Antibody Fv design against ureidoglycolate lyase

Target, ureidoglycolate lyase from Eubacteriales (residues unprefixed): MREIKVSELTLEEFKPFGSFARMINPTARGNGVGGMAFYADLEILELGDTHAAAFSTTRVTNQMKPVIVALERHSHCGEGILSLDGDMLVYFAPAGAEYPKALEELKAFRVPAGVMLTIRPGVWHCMPFTVDTEVINVLNVLPERTYANDCEMHLLEEKDRTAIVC

Starting Fv (heavy chain H:, light chain L:, each numbered sequentially): VH: EVQLVESGGGLVQPGGSLRLSCAASGFDFELSTIHWVRQAPGKGLEWVAEFFSYSRKLYYADSVKGRFTISADTSKNTAYLQMNSLRAEDTAVYYCARSKEAETVDDEPNHIDYWGQGTLVTVSS VL: DIQMTQSPSSLSASVGDRVTITCRASQSVGNRLAWYQQKPGKAPKLLIYSASSLQSGVPSRFSGSRSGTDFTLTISSLQPEDFATYYCQQYASITLTFGQGTKVEIK

Co-folded model of the target and the binder:
Amino acid sequence: MREIKVSELTLEEFKPFGSFARMINPTARGNGVGGMAFYADLEILELGDTHAAAFSTTRVTNQMKPVIVALERHSHCGEGILSLDGDMLVYFAPAGAEYPKALEELKAFRVPAGVMLTIRPGVWHCMPFTVDTEVINVLNVLPERTYANDCEMHLLEEKDRTAIVC
Amino acid sequence: EVQLVESGGGLVQPGGSLRLSCAASGFDFELSTIHWVRQAPGKGLEWVAEFFSYSRKLYYADSVKGRFTISADTSKNTAYLQMNSLRAEDTAVYYCARSKEAETVDDEPNHIDYWGQGTLVTVSS
Amino acid sequence: DIQMTQSPSSLSASVGDRVTITCRASQSVGNRLAWYQQKPGKAPKLLIYSASSLQSGVPSRFSGSRSGTDFTLTISSLQPEDFATYYCQQYASITLTFGQGTKVEIK
Repeated sequence: MREIKVSELTLEEFKPFGSFARMINPTARGNGVGGMAFYADLEILELGDTHAAAFSTTRVTNQMKPVIVALERHSHCGEGILSLDGDMLVYFAPAGAEYPKALEELKAFRVPAGVMLTIRPGVWHCMPFTVDTEVINVLNVLPERTYANDCEMHLLEEKDRTAIVC
Repeated sequence: EVQLVESGGGLVQPGGSLRLSCAASGFDFELSTIHWVRQAPGKGLEWVAEFFSYSRKLYYADSVKGRFTISADTSKNTAYLQMNSLRAEDTAVYYCARSKEAETVDDEPNHIDYWGQGTLVTVSS
Repeated sequence: DIQMTQSPSSLSASVGDRVTITCRASQSVGNRLAWYQQKPGKAPKLLIYSASSLQSGVPSRFSGSRSGTDFTLTISSLQPEDFATYYCQQYASITLTFGQGTKVEIK
């Protein structure tokens, strides 16, 4: 079985895929008065030609082993990805990579709860995994009806399935 | 050997337009924030705008909102400041400046660490 | 916007003097404060970041400190090349703001 290692979540390592920011207790610059602070534009999502975003939830249970079995992409929009309640393992390949060559460019990351990812249009990804909890709830932000209108999905052959190792 | 070189300054009439350029080298342009800071003759420093190409974040000072537009061309490592509806109080030396962005989710925001030499904009009848 | 108030606006000093410049923020900025030196006709130069961290290549006679919203730049023994204008600048807010500047002149 193919294997990939977890990369450190840094701007340099994540640059091919998108950006990220802490939504819980942000370290970014903010504006505030008294007991309130506002952190504008921590992440910016590309919506493409649509003007409406949809907020969806992916509930993930512990799979015992984090094995990548599918890849998908959305070519005309980005995606916001935020775990609400536990660390997640995620994986991506760059937008310019075509399937099946995209398999060779996969990188995996451990992302803390409360950190939002925004991935660029065309970035390959799929189901996140739990790390040290039995369940996580992941917020996905996309244009409305993206799964109907802008989703290319590939189920991996058994020889191409890829384990994420720490 | 970080370098920031401004150009495009000159004399312009009130209500006119001017485009400043900032050519950058010696650092990862996309992973840095480019700032414009101006200084009127004999006066202090005033931050004008910033652009972070990586996440496409941009911010403007209230004094220039709606009149100035900051942008960048990452293939040329160049930032731009499009200045429209210019006023006499926009007369200043305009500096291009850089700050590195934080590497991880736990890092603090960074200060401006490098400045260009400035380009003079004079708005006068 | 966070207002940064520097004092004094100018001072005269002799080579070898200890010089102190203060900067007060109108609200908390944490340690997100930098000090810059500017000589006539030149771009500003970073001296201190994070309130008290000395930038590489800056002489150790420069130091910065914080007490709440009050910040201090100290030059322990003024040198001829230190006659310049000094600015504090906060980078806690989305809108970055500078103090009005302090001109250090030869007595």

Binding was never measured; all structures and effects described here are computed predictions.

1. The H:K57R replacement boosted predicted affinity over the starting design and became the reference. In CDR-H2, H:Lys57 had hydrogen-bonded to the backbone of the target's Asp41 and Leu42 and rested against Leu42. The arginine gave up those contacts and lay near the like-charged Arg29, while elsewhere H:Glu101 met Leu11. These contacts did not readily explain the gain.

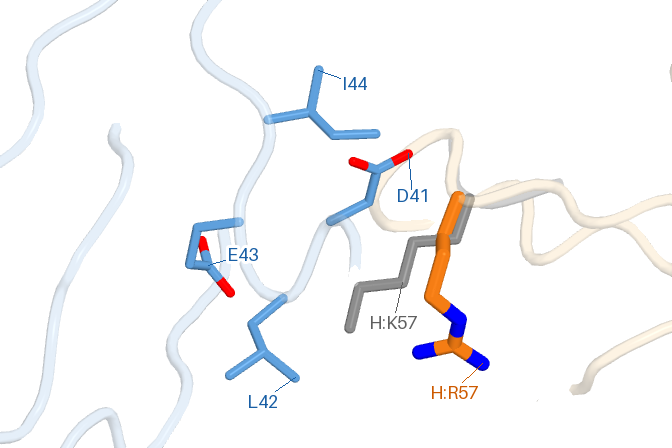
H:K57R, with the old side chain gray, the new one orange, and target Asp41, Leu42, Glu43 and Ile44 blue. In every panel, a dashed line is a polar contact in that particular model; a bond that most other predictions lack is treated as absent in the text.

2. With H:V105L and L:S93A, the modelled interaction was essentially unaffected, and the reference stayed. In CDR-H3, H:Val105 had nestled against Phe20, Arg22 and Val115; the longer leucine also reached Leu9 and Pro112. In CDR-L3, alanine lost the serine's hydrogen bond to Asn31 but kept the backbone bond to Arg29. The extra hydrophobic contact brought no net benefit in this pairing.

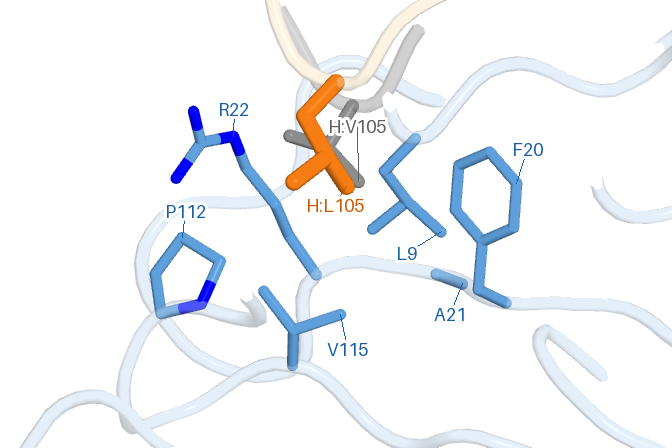
H:V105L among target Leu9, Phe20, Arg22, Pro112 and Val115.

3. Given H:D28N, H:L31I, H:E103Y and L:I94P, expected binding was greatly diminished, and the set was dropped. Neutral H:Asn28 lost the CDR-H1 aspartate's salt bridge to Lys15, and H:Ile31 touched Leu11 instead of Lys15. H:Tyr103 kept the backbone bond to Leu11 and lay against Thr10 and Glu12. L:Pro94, which has no amide hydrogen to donate, lost the backbone bond to Asn31 along with contact to Ala40. H:Tyr59 also let go of Ala40. The missing polar contacts were plausible causes, but no single replacement could be blamed.

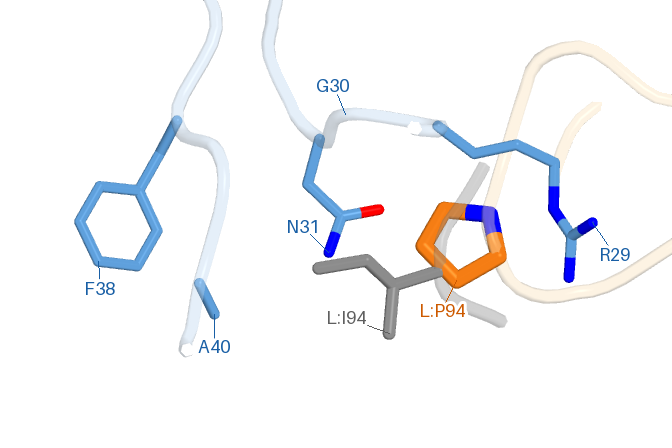
L:I94P beside target Arg29, Gly30, Asn31 and Ala40.

4. When the binder carried H:E30D, H:Y54F, H:V105L and H:D107E, its predicted affinity held steady, so the reference remained. H:Asp30 preserved the salt bridge to Lys15, and H:Glu107 the backbone bond to Thr27. Lacking the tyrosine hydroxyl, H:Phe54 lost the hydrogen bond to the Gly18 backbone but still covered Leu11, Lys15, Gly18 and Ser19, suggesting that the ring mattered more. H:Leu105 again extended to Leu9 and Pro112.

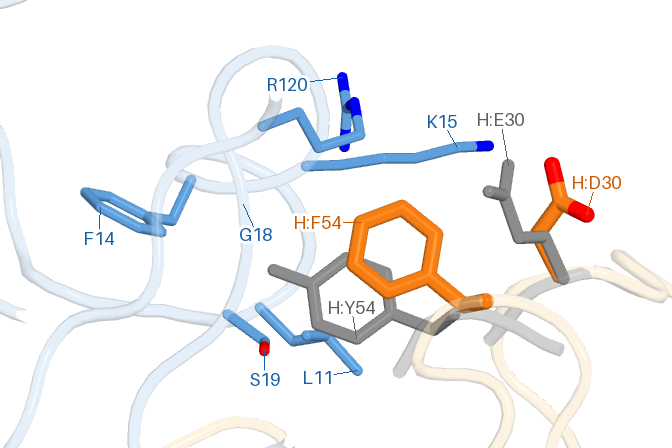
H:Y54F and H:E30D with target Leu11, Phe14, Lys15, Gly18 and Ser19.

5. Following H:Y59K, the complex was predicted to be less stable, and the tyrosine was retained. This CDR-H2 residue had hydrogen-bonded to the Ala40 backbone, whereas lysine found no lasting partner. L:Ile94 also lost its backbone bond to Asn31. A flexible, charged chain probably could not stand in for a rigid ring holding a hydroxyl in place.

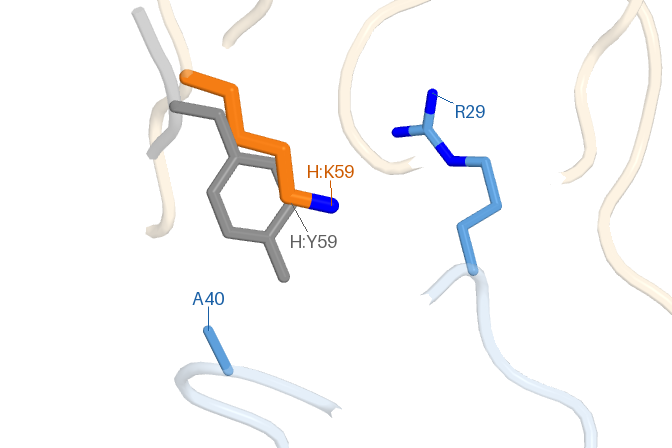
H:Y59K near target Arg29 and Ala40.

6. The H:L31I replacement left computed affinity about the same and was not adopted. Leucine at this CDR-H1 position had leaned on Lys15; isoleucine touched both Lys15 and Leu11. Elsewhere, H:Asp28 came near the like-charged Glu12 and L:Ser93 lost its bond to Asn31. Either aliphatic shape appeared to suit this helical part of the target.

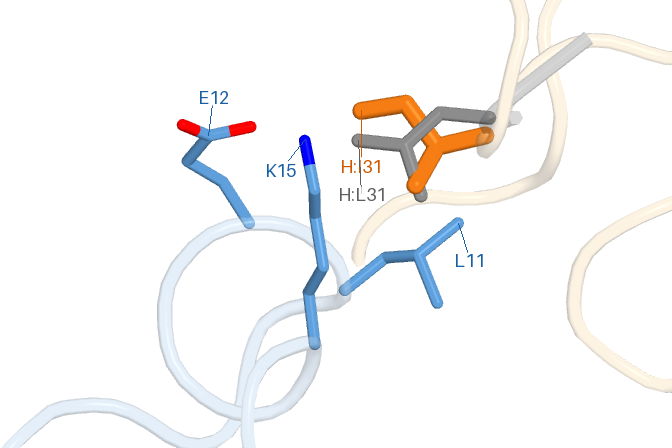
H:L31I beside target Leu11, Glu12 and Lys15.

7. In the variant with H:Y59P and H:V105I, the modelled interaction was disfavoured, and neither was kept. Proline removed the tyrosine's bond to Ala40. H:Ile105 added Pro112 to the valine's contacts but lost the backbone bond to Arg22, and H:Tyr54 lost its Leu11 contact and Gly18 hydrogen bond. Trial 5 made the loss of H:Tyr59 the likelier cause, though this pair did not separate the two.

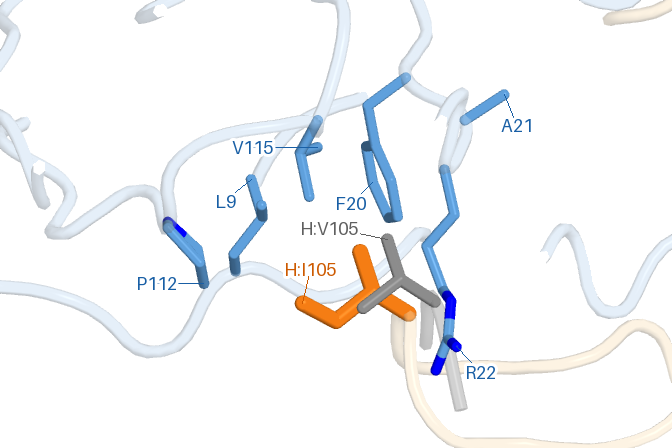
H:V105I among target Phe20, Arg22, Pro112 and Val115.

8. Given H:E30D and L:A92N, expected binding was practically unaltered, and the reference stood. The shorter acid still paired with Lys15. In CDR-L3, L:Asn92 bonded to Gly30 as alanine had, backbone to backbone, which probably made the side chain of little consequence.

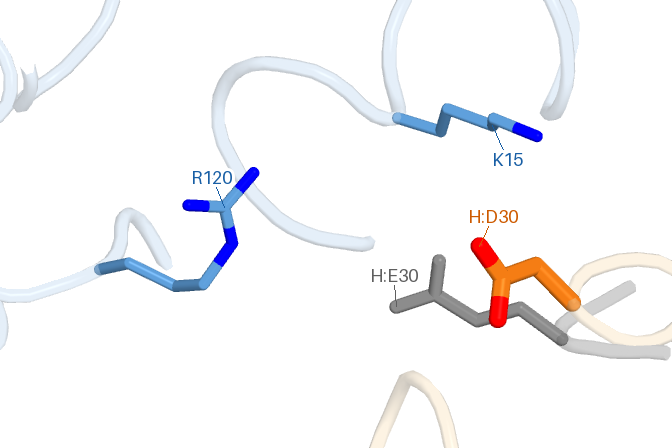
H:E30D with target Lys15 and Arg120.

9. When the binder carried H:E30D alone, predicted affinity held level, and the replacement was set aside. Aspartate reproduced both the glutamate's close contact and its salt bridge with Lys15. The flexible lysine evidently could reach an acid of either length in this background.

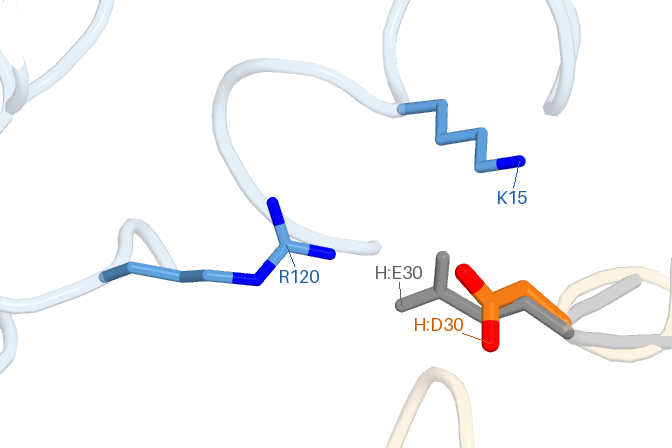
H:E30D near target Lys15 and Arg120.

10. Following H:R57S, the modelled complex was far less stable, so arginine stayed. Serine removed the positive charge near Arg29 but only grazed Ile44. H:Tyr54 lost its snug fit against Gly18, and L:Ile94 its backbone bond to Asn31. Together with trial 1, this suggested that arginine's reach or broad guanidinium group outweighed any repulsion, although its direct contacts did not show how.

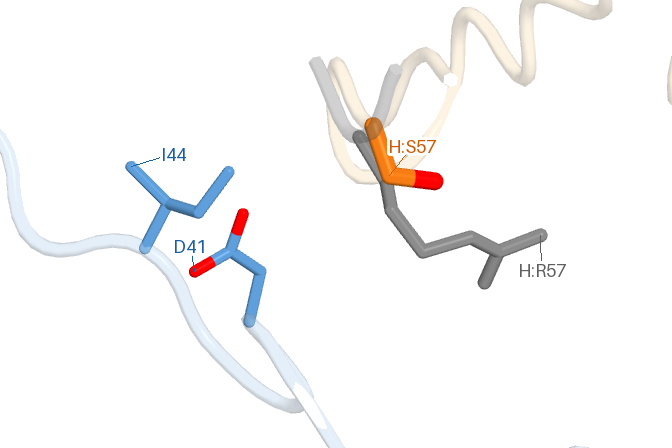
H:R57S beside target Asp41 and Ile44.

11. The combination of H:L31I, H:Y54F, H:A102P and H:D107E raised predicted affinity and became the reference. H:Ile31 added Leu11 to its Lys15 contact, and H:Phe54 gave up the Gly18 hydrogen bond while reaching Phe20. H:Pro102 only brushed Leu11, as alanine had, and H:Glu107 kept the backbone bond to Thr27. Elsewhere, H:Glu103 settled against Thr10 and H:Arg56 against Glu46, while H:Glu30 lost its salt bridge. The other replacements had appeared in neutral trials 4 and 6, so proline may have helped by stiffening CDR-H3, but a joint effect was also possible.

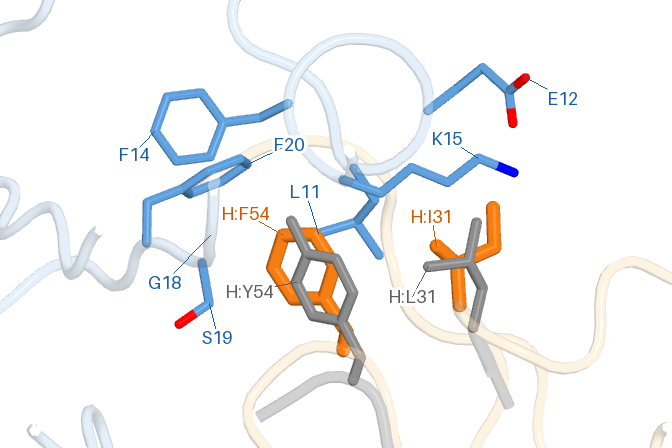
H:Y54F and H:L31I with target Leu11, Lys15, Gly18, Ser19 and Phe20.

12. With H:E30D and H:S99T, the computed interaction was favoured, and both entered the reference. H:Glu30 had merely rested against Lys15; aspartate restored the salt bridge. Neither serine nor threonine at H:99, in CDR-H3, engaged the target consistently. H:Phe52 gained contact with Leu11 and H:Arg57 with Asp41, while H:Arg56 sat less closely against Glu46. Aspartate, neutral in trial 9, may have helped now that there was a bridge to repair, or threonine may have supported the loop from within.

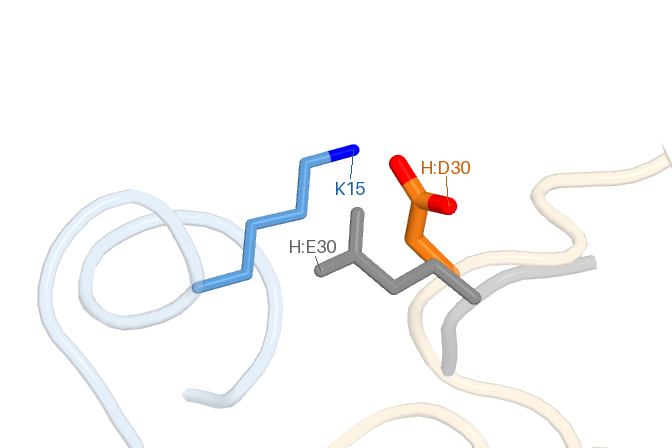
H:E30D beside target Lys15.

13. Given L:R32G, the model expected much the same binding, and the reference was unchanged. The CDR-L1 arginine had hydrogen-bonded to the backbone of Thr27 and Ala28; glycine made no persistent contact, and L:Ala92 lost its bond to Gly30. A new backbone bond from H:Val105 to Thr27 and contact between L:Ile94 and Arg29 may have compensated.

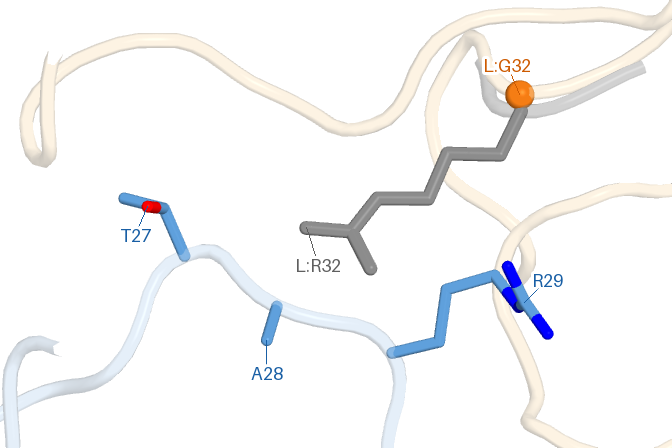
L:R32G near target Thr27, Ala28 and Arg29.

14. When the binder carried H:L58K, H:V105L, H:H111G and L:A92N, predicted affinity hardly moved, and none was carried forward. Positions H:58 and H:111 had no regular target partner before or after. H:Leu105 added Pro112 and a backbone bond to Arg22, and L:Asn92 kept the Gly30 bond, but H:Pro109 drew away from Ala28 and Arg29. Once again, a set containing a larger residue at H:105 yielded no net gain.

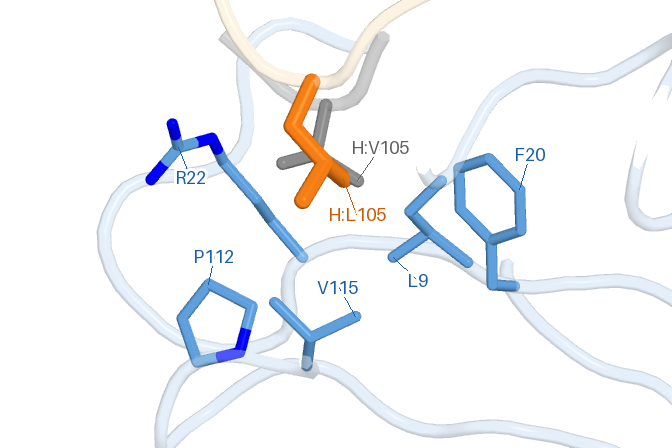
H:V105L with target Leu9, Phe20, Arg22, Pro112 and Val115.

The best design was the reference from trial 12, carrying H:E30D, H:L31I, H:Y54F, H:K57R, H:S99T, H:A102P and H:D107E with an unchanged light chain. It was predicted to bind far better than the start, and its interface was modelled with confidence.

Final sequence: VH: EVQLVESGGGLVQPGGSLRLSCAASGFDFDISTIHWVRQAPGKGLEWVAEFFSFSRRLYYADSVKGRFTISADTSKNTAYLQMNSLRAEDTAVYYCARTKEPETVDEEPNHIDYWGQGTLVTVSS VL: DIQMTQSPSSLSASVGDRVTITCRASQSVGNRLAWYQQKPGKAPKLLIYSASSLQSGVPSRFSGSRSGTDFTLTISSLQPEDFATYYCQQYASITLTFGQGTKVEIK

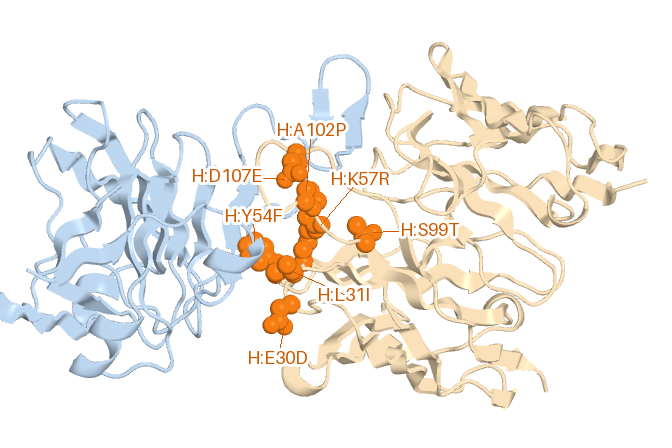
The whole final complex, with the target pale blue, the binder pale orange and side chains that differ from the start as orange spheres.

The predictions most clearly favoured two CDR-H2 residues: arginine at H:57, against target Asp41 and Ile44, and tyrosine at H:59, bonded to the Ala40 backbone. Around the target's helix, the favoured design placed acids at H:28 and H:30 for Lys15, and hydrophobic H:Ile31, H:Phe52 and H:Phe54 over Leu11. Valine sufficed at H:105 for the Phe20 and Val115 patch, and H:Pro102 and H:Thr99 came with gains without being tested alone. Salt bridges from H:Glu50 to Arg29, H:Arg56 to Glu46 and H:Asp106 to Arg22 were present at both start and finish but never probed. CDR-L3 held Arg29 to Asn31 largely through backbone bonds.

The predictions argued against serine at H:57, lysine or proline at H:59 and, as a group, H:Asn28, H:Tyr103 and L:Pro94. The backbone bond from L:94 to Asn31 vanished in several of the disfavoured variants and appeared worth preserving.